User: The target is a bacterial PemK-like protein, and the site spans loops, short strands and part of a helix.

Target sequence: MPLTFHPPTGTIVICDFGTGFVPPEMVKVRPVVIVSPRFRNRLGLCTVVPLSSTEPSPLERYHHLLSSGAYPPARSPMWAKCDMLSTVSLARLDRIKVRGEGGKRGYCTFQMPADDLQAIQQCVRVALGLMDN

Starting nanobody: QVQLQESGGGLVQAGGSLRLSCAASGSISNDDLMGWYRQAPGKQRELVAVIMNFTTYYADSVKGRFTISRDNAKNTVYLQMDSLRPEDTAVYYCNAKIPNLPGQEYWGQGTQVTVSS

The predicted pose of the binder on its target:
């Protein structure tokens, strides 16, 4: 079920980038972190940064390596690709499917650790040219 | 250009500890991606740990036992290996990737770690 409200900043959810995006944009289903705050009069939209297990090549200052455990489903290093920040409809966002005890299906969100979120926010500023180098 | 030299490998009994060092010949900075990889005979090279800025990532097989760290004043990255097991036996390689410089990936020559039971 797609989200019906803007989650708190730093929430990790799944985003469907499939329809309407073209390479080299993100074009797959990926976890994302919400980087926008809730604005009273901005309805149905979130600004997000995608998370990826693909090591960036070339490595740039707007890439952030996530702490171990920041995205609990991850089985390899995870990267926030802050140059690919996007504003998307809530209709593209959903909770993350996880397996609970006994293999039962569940849905949850995760919260980006505070230090990782702060680093991601700085990487977004770098990606937008808003930081002194 | 950066040259990487590993040291600190050797023979150790299971349950023991070793500290690997990777000395860089050029300056390294917090935003460089530094890492340790290992390759056992007949196996593919695998990620052990990486560090960038103040974040770290560990392979599941070493999490809780190994610690990666860096000392920029000494241009050195460390791998503290505790509670060593025979399956940790491998050649350990240091790796560096420098942001904004495509093709600027550097490997050390490797140091042997052998864990006897």
């Amino acid at each position: 079920m797609p989200l019906t409200f803007h989650p708190p900043t730093g929430t990790i959810v799944i985003c469907d980038f499939g329809t309407g995006f073209v390479p080299p944009e993100m074009v797959k289903v990926r976890p994302v972190v919400i980087v926008s705050p809730r604005f009273r009069n901005r309805l149905g939209l979130c600004t997000v940064v995608p998370l990826s297990s693909t090591e960036p090549s070339p490595l740039e200052r707007y890439h952030h390596l996530l702490s171990s455990g920041a995205y609990p489903p991850a089985r390899s290093p995870m990267w926030a690709k802050c140059d690919m920040l996007s504003t998307v409809s809530l209709a593209r966002l959903d909770r993350i499917k996880v397996r609970g005890e006994g293999g039962k299906r569940g849905y949850c969100t995760f919260q980006m650790p505070a230090d990782d979120l702060q680093a991601i926010q700085q990487c977004v500023r770098v990606a937008l040219g808003l930081m002194d180098n | 250009q950066v040259q990487l030299q590993e040291s600190g490998g050797g023979l150790v009994q299971a349950g023991g500890s070793l500290r690997l060092s990777c000395a860089a010949s050029g300056s390294i900075s917090n935003d460089d991606l530094m890492g340790w990889y290992r390759q056992a005979p007949g196996k593919q090279r695998e990620l052990v740990a990486v560090i960038m800025n103040f974040t770290t990532y560990y392979a599941d097989s070493v999490k809780g036992r190994f610690t990666i760290s860096r000392d920029n004043a000494k241009n050195t990255v460390y791998l503290q290996m505790d509670s060593l097991r025979p399956e940790d036996t491998a050649v350990y390689y240091c790796n560096a990737k420098i942001p904004n410089l495509p093709g600027q990936e550097y490997w050390g020559q490797g140091t042997q770690v052998t864990v006897s039971s």

How do they meet?

Advisor: All structures and outcomes here are computed predictions, not measurements. Numbering runs sequentially along each chain, not by an antibody scheme. The binder's CDR2 lies along target L65 to S68 and reaches target R75 to P77. CDR1 touches target W79, while CDR3 meets target E55 and P58 to E60.

User: What does P99→R in CDR3 do?

Advisor: The design ranks about the same. Proline rests against target L59 and E60. Arginine keeps both, reaches target R61 and hydrogen-bonds to the E60 backbone, but these additions bring no clear benefit. The starting design remains the current lead.

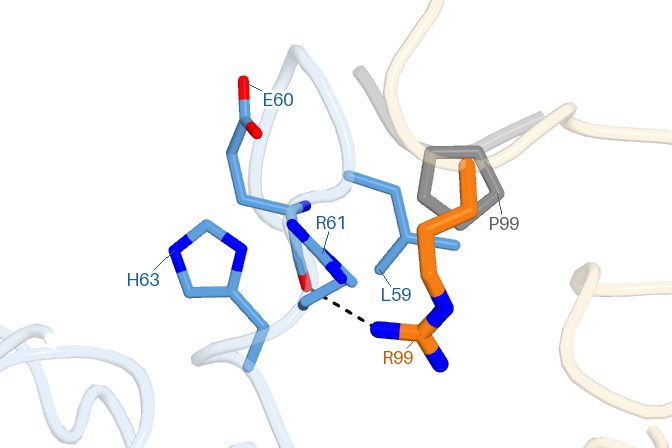
P99→R beside target L59, E60, R61 and H63, with the old side chain gray, the new one orange and target residues blue. Each close-up shows one of several predicted models, with close polar atoms joined by dashes; the text goes by what most predictions agree on, which may be fewer bonds.

User: How about M52→L with Y57→W, both in CDR2?

Advisor: The ranking is essentially unchanged, so neither is kept. Leucine retains methionine's contacts with target L65 and W79 but loses L59. Tryptophan still lies against target S76 and P77, giving up tyrosine's contact with S68 and its hydrogen bonds to the R75 and S76 backbone.

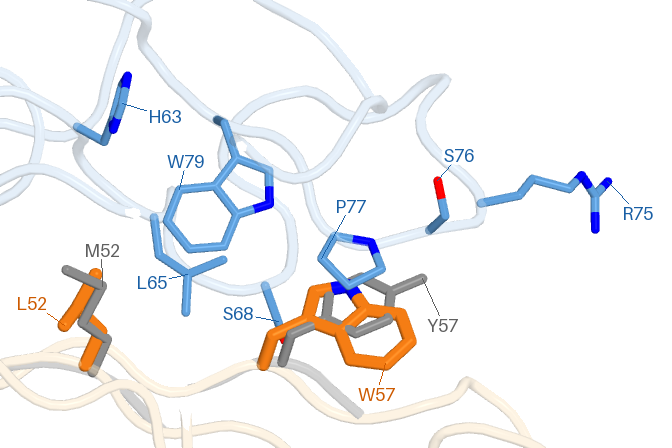
M52→L and Y57→W among target H63, L65, S68, R75, S76, P77 and W79.

User: And Y57→D alone?

Advisor: It is far less likely to bind, by the model. Tyrosine covers target S68, S76 and P77, whereas the aspartate design has no reliable placement. Aromatic rings stack well on proline, and a small charged group probably cannot replace that surface.

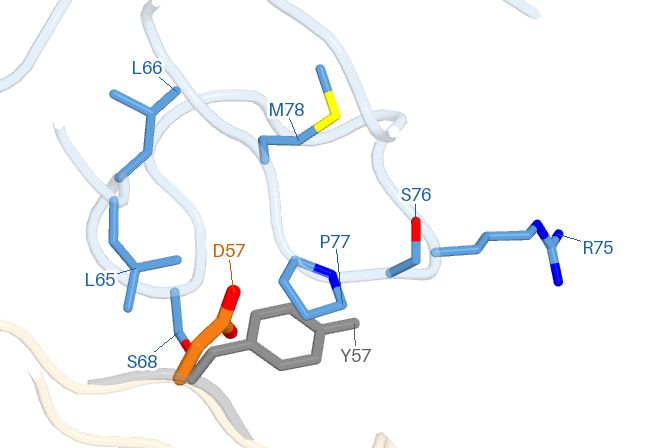
Y57→D, overlaid on the earlier design's pose, near target S68, R75, S76 and P77.

User: What happens with Y57→L?

Advisor: This ranks far lower too, again without a dependable binding position. Leucine is hydrophobic but lacks tyrosine's flat face against target S76 and P77. Since the tryptophan design holds its rank, the likely requirement is an aromatic ring.

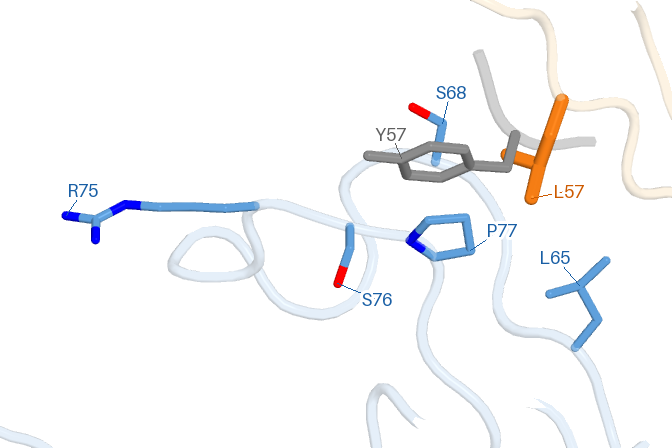
Y57→L near target L65, S68, R75, S76 and P77.

User: What about the neighboring edit, Y58→D?

Advisor: It ranks higher and becomes the current lead. Both residues make a backbone hydrogen bond to target S68, so the contacts do not explain the gain.

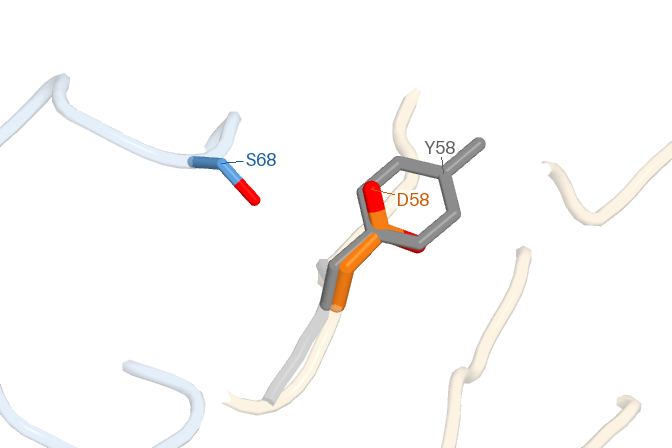
Y58→D beside target S68.

User: With D58 in place, how do M52→R and Y57→W fare?

Advisor: Together they are predicted to improve binding greatly, and both carry forward. In the D58 design, methionine touches target H64, L65 and W79. Arginine lies against target L59, L65 and W79 and hydrogen-bonds to the backbone of E60 and H63. Its long stem suits the hydrophobic residues, while its tip can donate to carbonyls. Tryptophan keeps target S76 and P77 and adds S68, but loses tyrosine's hydrogen bonds. The earlier neutral pairing with leucine hints that arginine matters, though neither edit is tested alone.

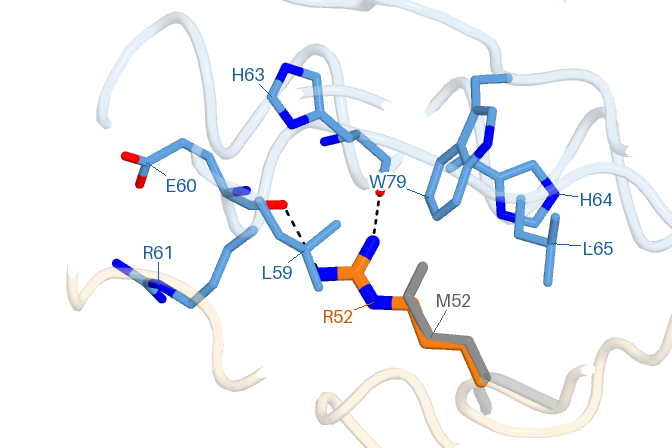
M52→R among target L59, E60, H63, H64, L65 and W79.

User: What does L33→I in CDR1 do?

Advisor: It ranks far worse than the current lead. Leucine touches target W79, and isoleucine touches both W79 and L59, so the contacts leave the drop unexplained. Branching closer to the backbone may fit poorly here.

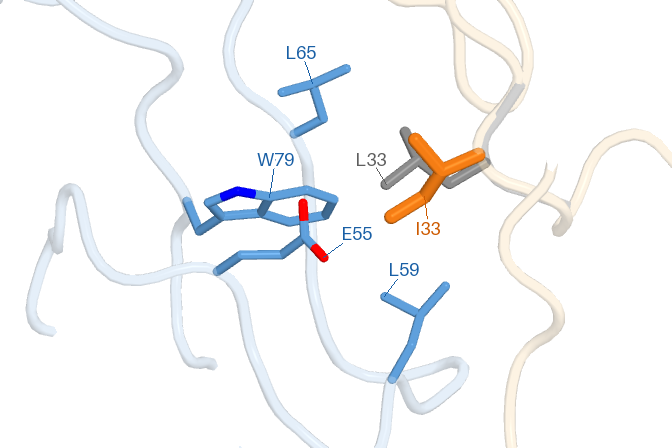
L33→I near target E55, L59, L65 and W79.

User: And L33→K?

Advisor: That is predicted to impair binding, so L33 stays. Lysine keeps target W79 and forms a salt bridge with target E55. Meanwhile, binder K97 loses its packing against E55 and gains a hydrogen bond to the target P56 backbone. The two lysines may be competing for one acidic partner.

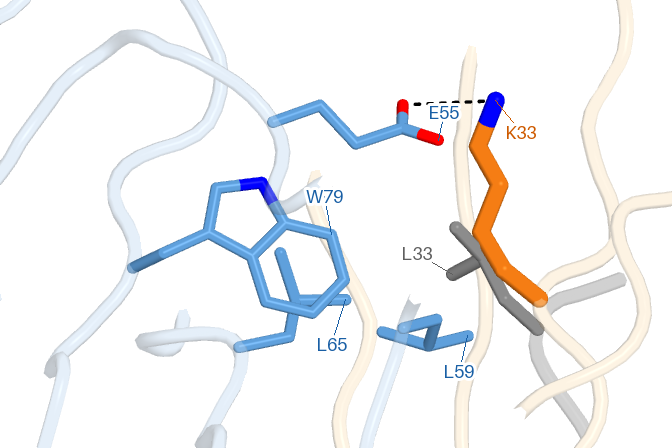
L33→K near target E55, L59, L65 and W79.

User: How does N53→R in CDR2 fare?

Advisor: The design is more likely to bind, by the model, and becomes the current lead. Asparagine has no lasting contact, whereas arginine hydrogen-bonds to the backbone of target R61 and H63. Its length probably brings donors within reach of those carbonyls. Binder L33 also gains contact with target E55.

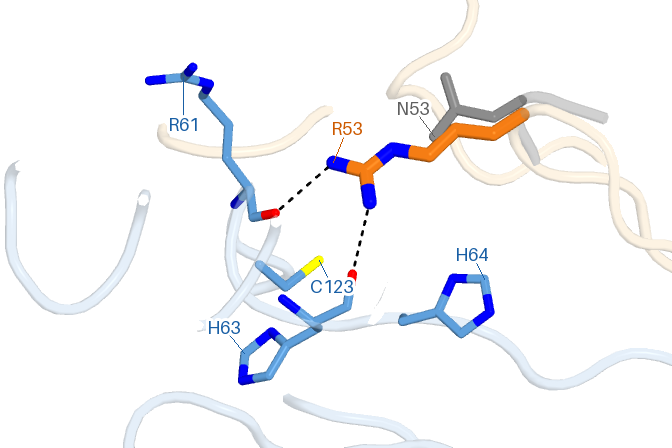
N53→R near target R61, H63, H64 and C123.

User: What about R53→D from there?

Advisor: It ranks lower. Both hydrogen bonds to target R61 and H63 disappear, and aspartate finds no steady partner. It is short and cannot donate to carbonyls, which fits a need for a long donor here.

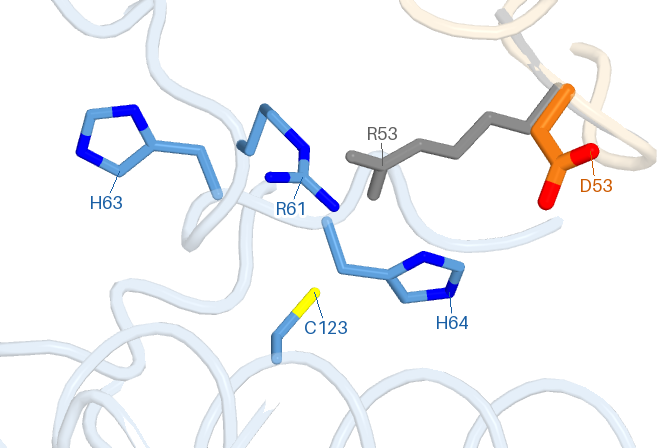
R53→D near target R61, H63, H64 and C123.

User: What does N100→T in CDR3 change?

Advisor: Predicted binding stays about level, and the edit is not kept. Asparagine shares a backbone-to-backbone hydrogen bond with target L59, while threonine makes no persistent contact. That bond appears dispensable.

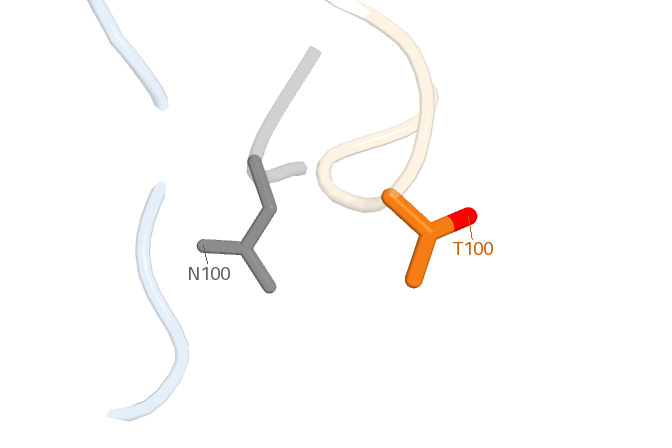
N100→T, with the old binder overlaid on the new pose and no target residue close enough to draw.

User: And R52→T together with P99→R?

Advisor: The pair ranks far worse. Threonine keeps only target L65, losing L59, W79 and the hydrogen bonds to E60 and H63. Binder R53 also loses its hydrogen bonds, and binder F54 leaves target H64. R99 again adds target R61 and a bond to E60, binder W57 gains target L65 and S68, and binder D58 bonds to S68, but these do not compensate. Since P99→R is neutral in the starting design, shortening residue 52 is the likelier cause.

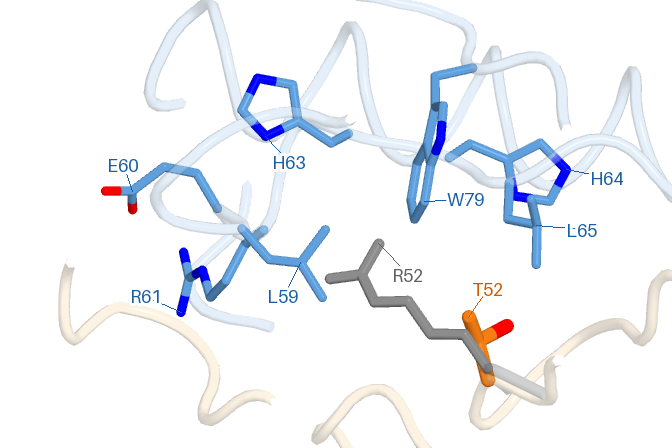
R52→T among target L59, E60, H63, H64, L65 and W79.

User: How about D31→P in CDR1 with D58→E in CDR2?

Advisor: This is predicted to impair binding severely. D31 only grazes target L59 and R61, and proline has no stable contact. Glutamate turns a marginal contact with target S68 into hydrogen bonds. Elsewhere, binder L33 gains target L59 as binder R52 loses it, and binder R53 loses both hydrogen bonds. Proline may distort the neighboring loops, but the two edits cannot be separated.

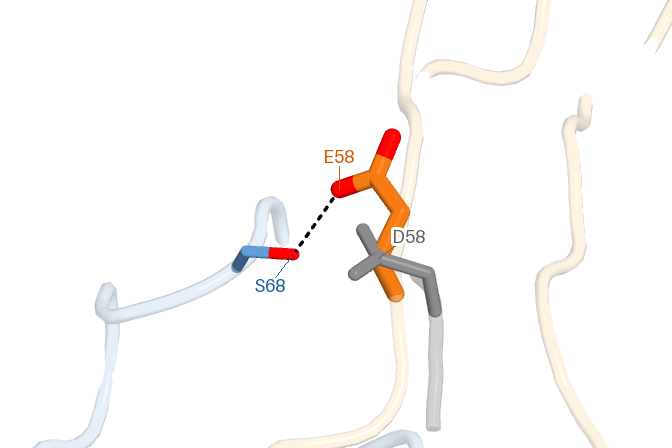
D58→E beside target S68.

User: What happens with F54→E in CDR2?

Advisor: By the model, it is less likely to bind. Phenylalanine sits against target H64 and the helix residues D115 and A119. Glutamate holds none of these, and binder P99 loses target E60. Removing the ring and placing an acid near target D115 may both cost something.

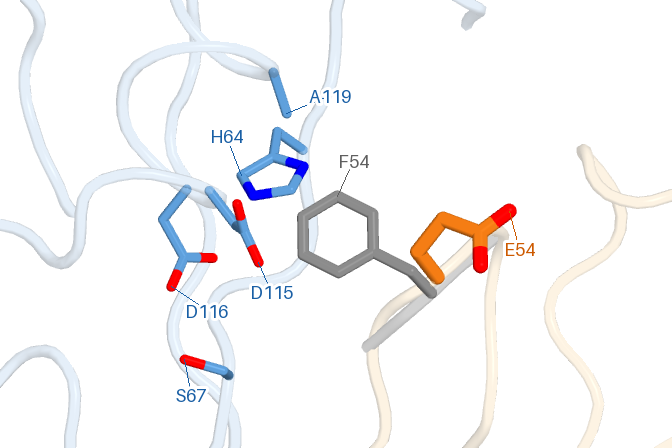
F54→E near target H64, S67, D115, D116 and A119.

User: What about R52→N with N100→A?

Advisor: The design ranks far lower. It cannot be placed on the target with confidence, so its new contacts are unknown. Asparagine lacks the reach that lets arginine span target L59, L65 and W79. Because position 100 tolerates threonine, suspicion falls on losing R52, though alanine may contribute.

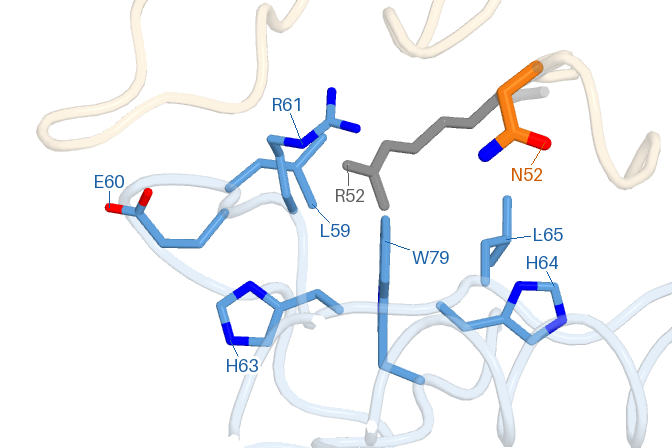
R52→N among target L59, E60, H63, H64, L65 and W79.

User: And F54→H with T55→E in CDR2?

Advisor: It ranks worse. Histidine loses phenylalanine's contacts with target H64, D115 and A119. Glutamate keeps threonine's contacts with target L65, L66 and S67 and adds H64, but loses the hydrogen bond to the L65 backbone and brings its negative charge near target D116. Either edit could be responsible.

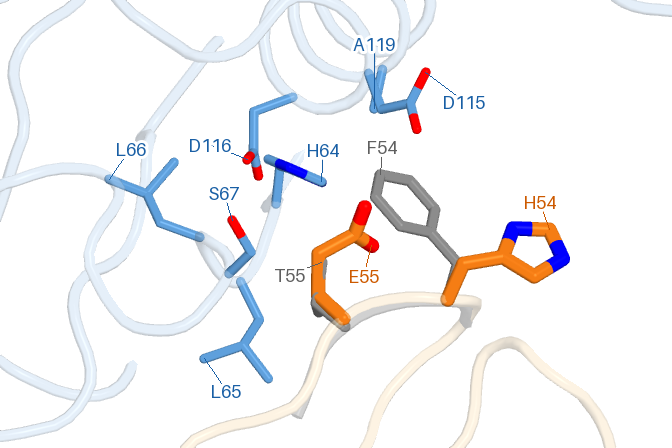
F54→H and T55→E near target H64, L65, L66, S67, D115, D116 and A119.

User: What does L101→E in CDR3 do?

Advisor: The rank hardly moves, and the current lead stands. Neither residue makes sustained contact with the target, which probably explains why the charge is tolerated.

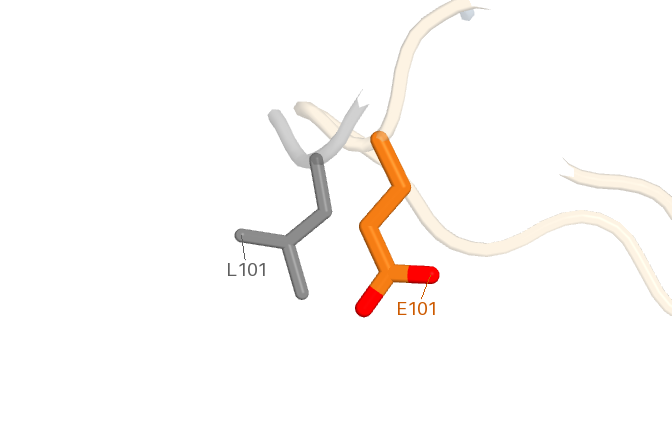
L101→E, with no target residue close enough to draw.

User: How does F54→W fare?

Advisor: It is about as likely to bind, by the model, so F54 stays. Tryptophan keeps target H64 and D115 and trades A119 for D116. Either large hydrophobic ring seems to cover this patch, whereas glutamate and the smaller, more polar histidine do not.

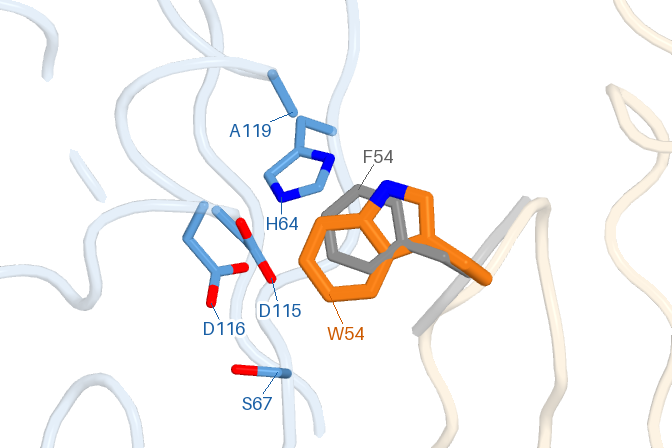
F54→W near target H64, S67, D115, D116 and A119.

User: Which design is best overall?

Advisor: The one carrying M52→R, N53→R, Y57→W and Y58→D, which ranks far higher than the start and has a confidently predicted interface.

Its sequence: QVQLQESGGGLVQAGGSLRLSCAASGSISNDDLMGWYRQAPGKQRELVAVIRRFTTWDADSVKGRFTISRDNAKNTVYLQMDSLRPEDTAVYYCNAKIPNLPGQEYWGQGTQVTVSS

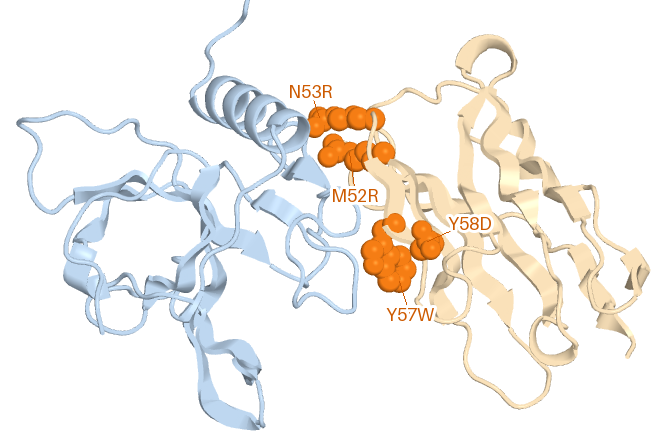
The final complex, with the target pale blue, the binder pale orange and side chains that differ from the start as orange spheres.

User: What does this target want from a binder?

Advisor: The predictions favor an interface carried by CDR2. At binder positions 52 and 53, they favor arginines that reach the backbone of target E60, R61 and H63, with R52 also lying across target L59, L65 and W79. They favor phenylalanine or tryptophan at binder 54, against target H64 and the helix, and tyrosine or tryptophan at binder 57, against target P77. Binder T55 and T56 supply hydrogen bonds to the target backbone, and aspartate is preferred to tyrosine at binder 58 for reasons the contacts leave open.

Outside CDR2, leucine is favored over isoleucine or lysine at binder 33, beside target W79, and binder K97 pairs with target E55. Binder positions 99 to 101 tolerate the single edits tried, without gain.

The predictions disfavor short polar residues at binder 52 and 53, losing the ring at 57, and acids facing target D115 and D116. Added contacts alone are a poor guide, since several designs gain a hydrogen bond or salt bridge, disturb their neighbors and rank lower.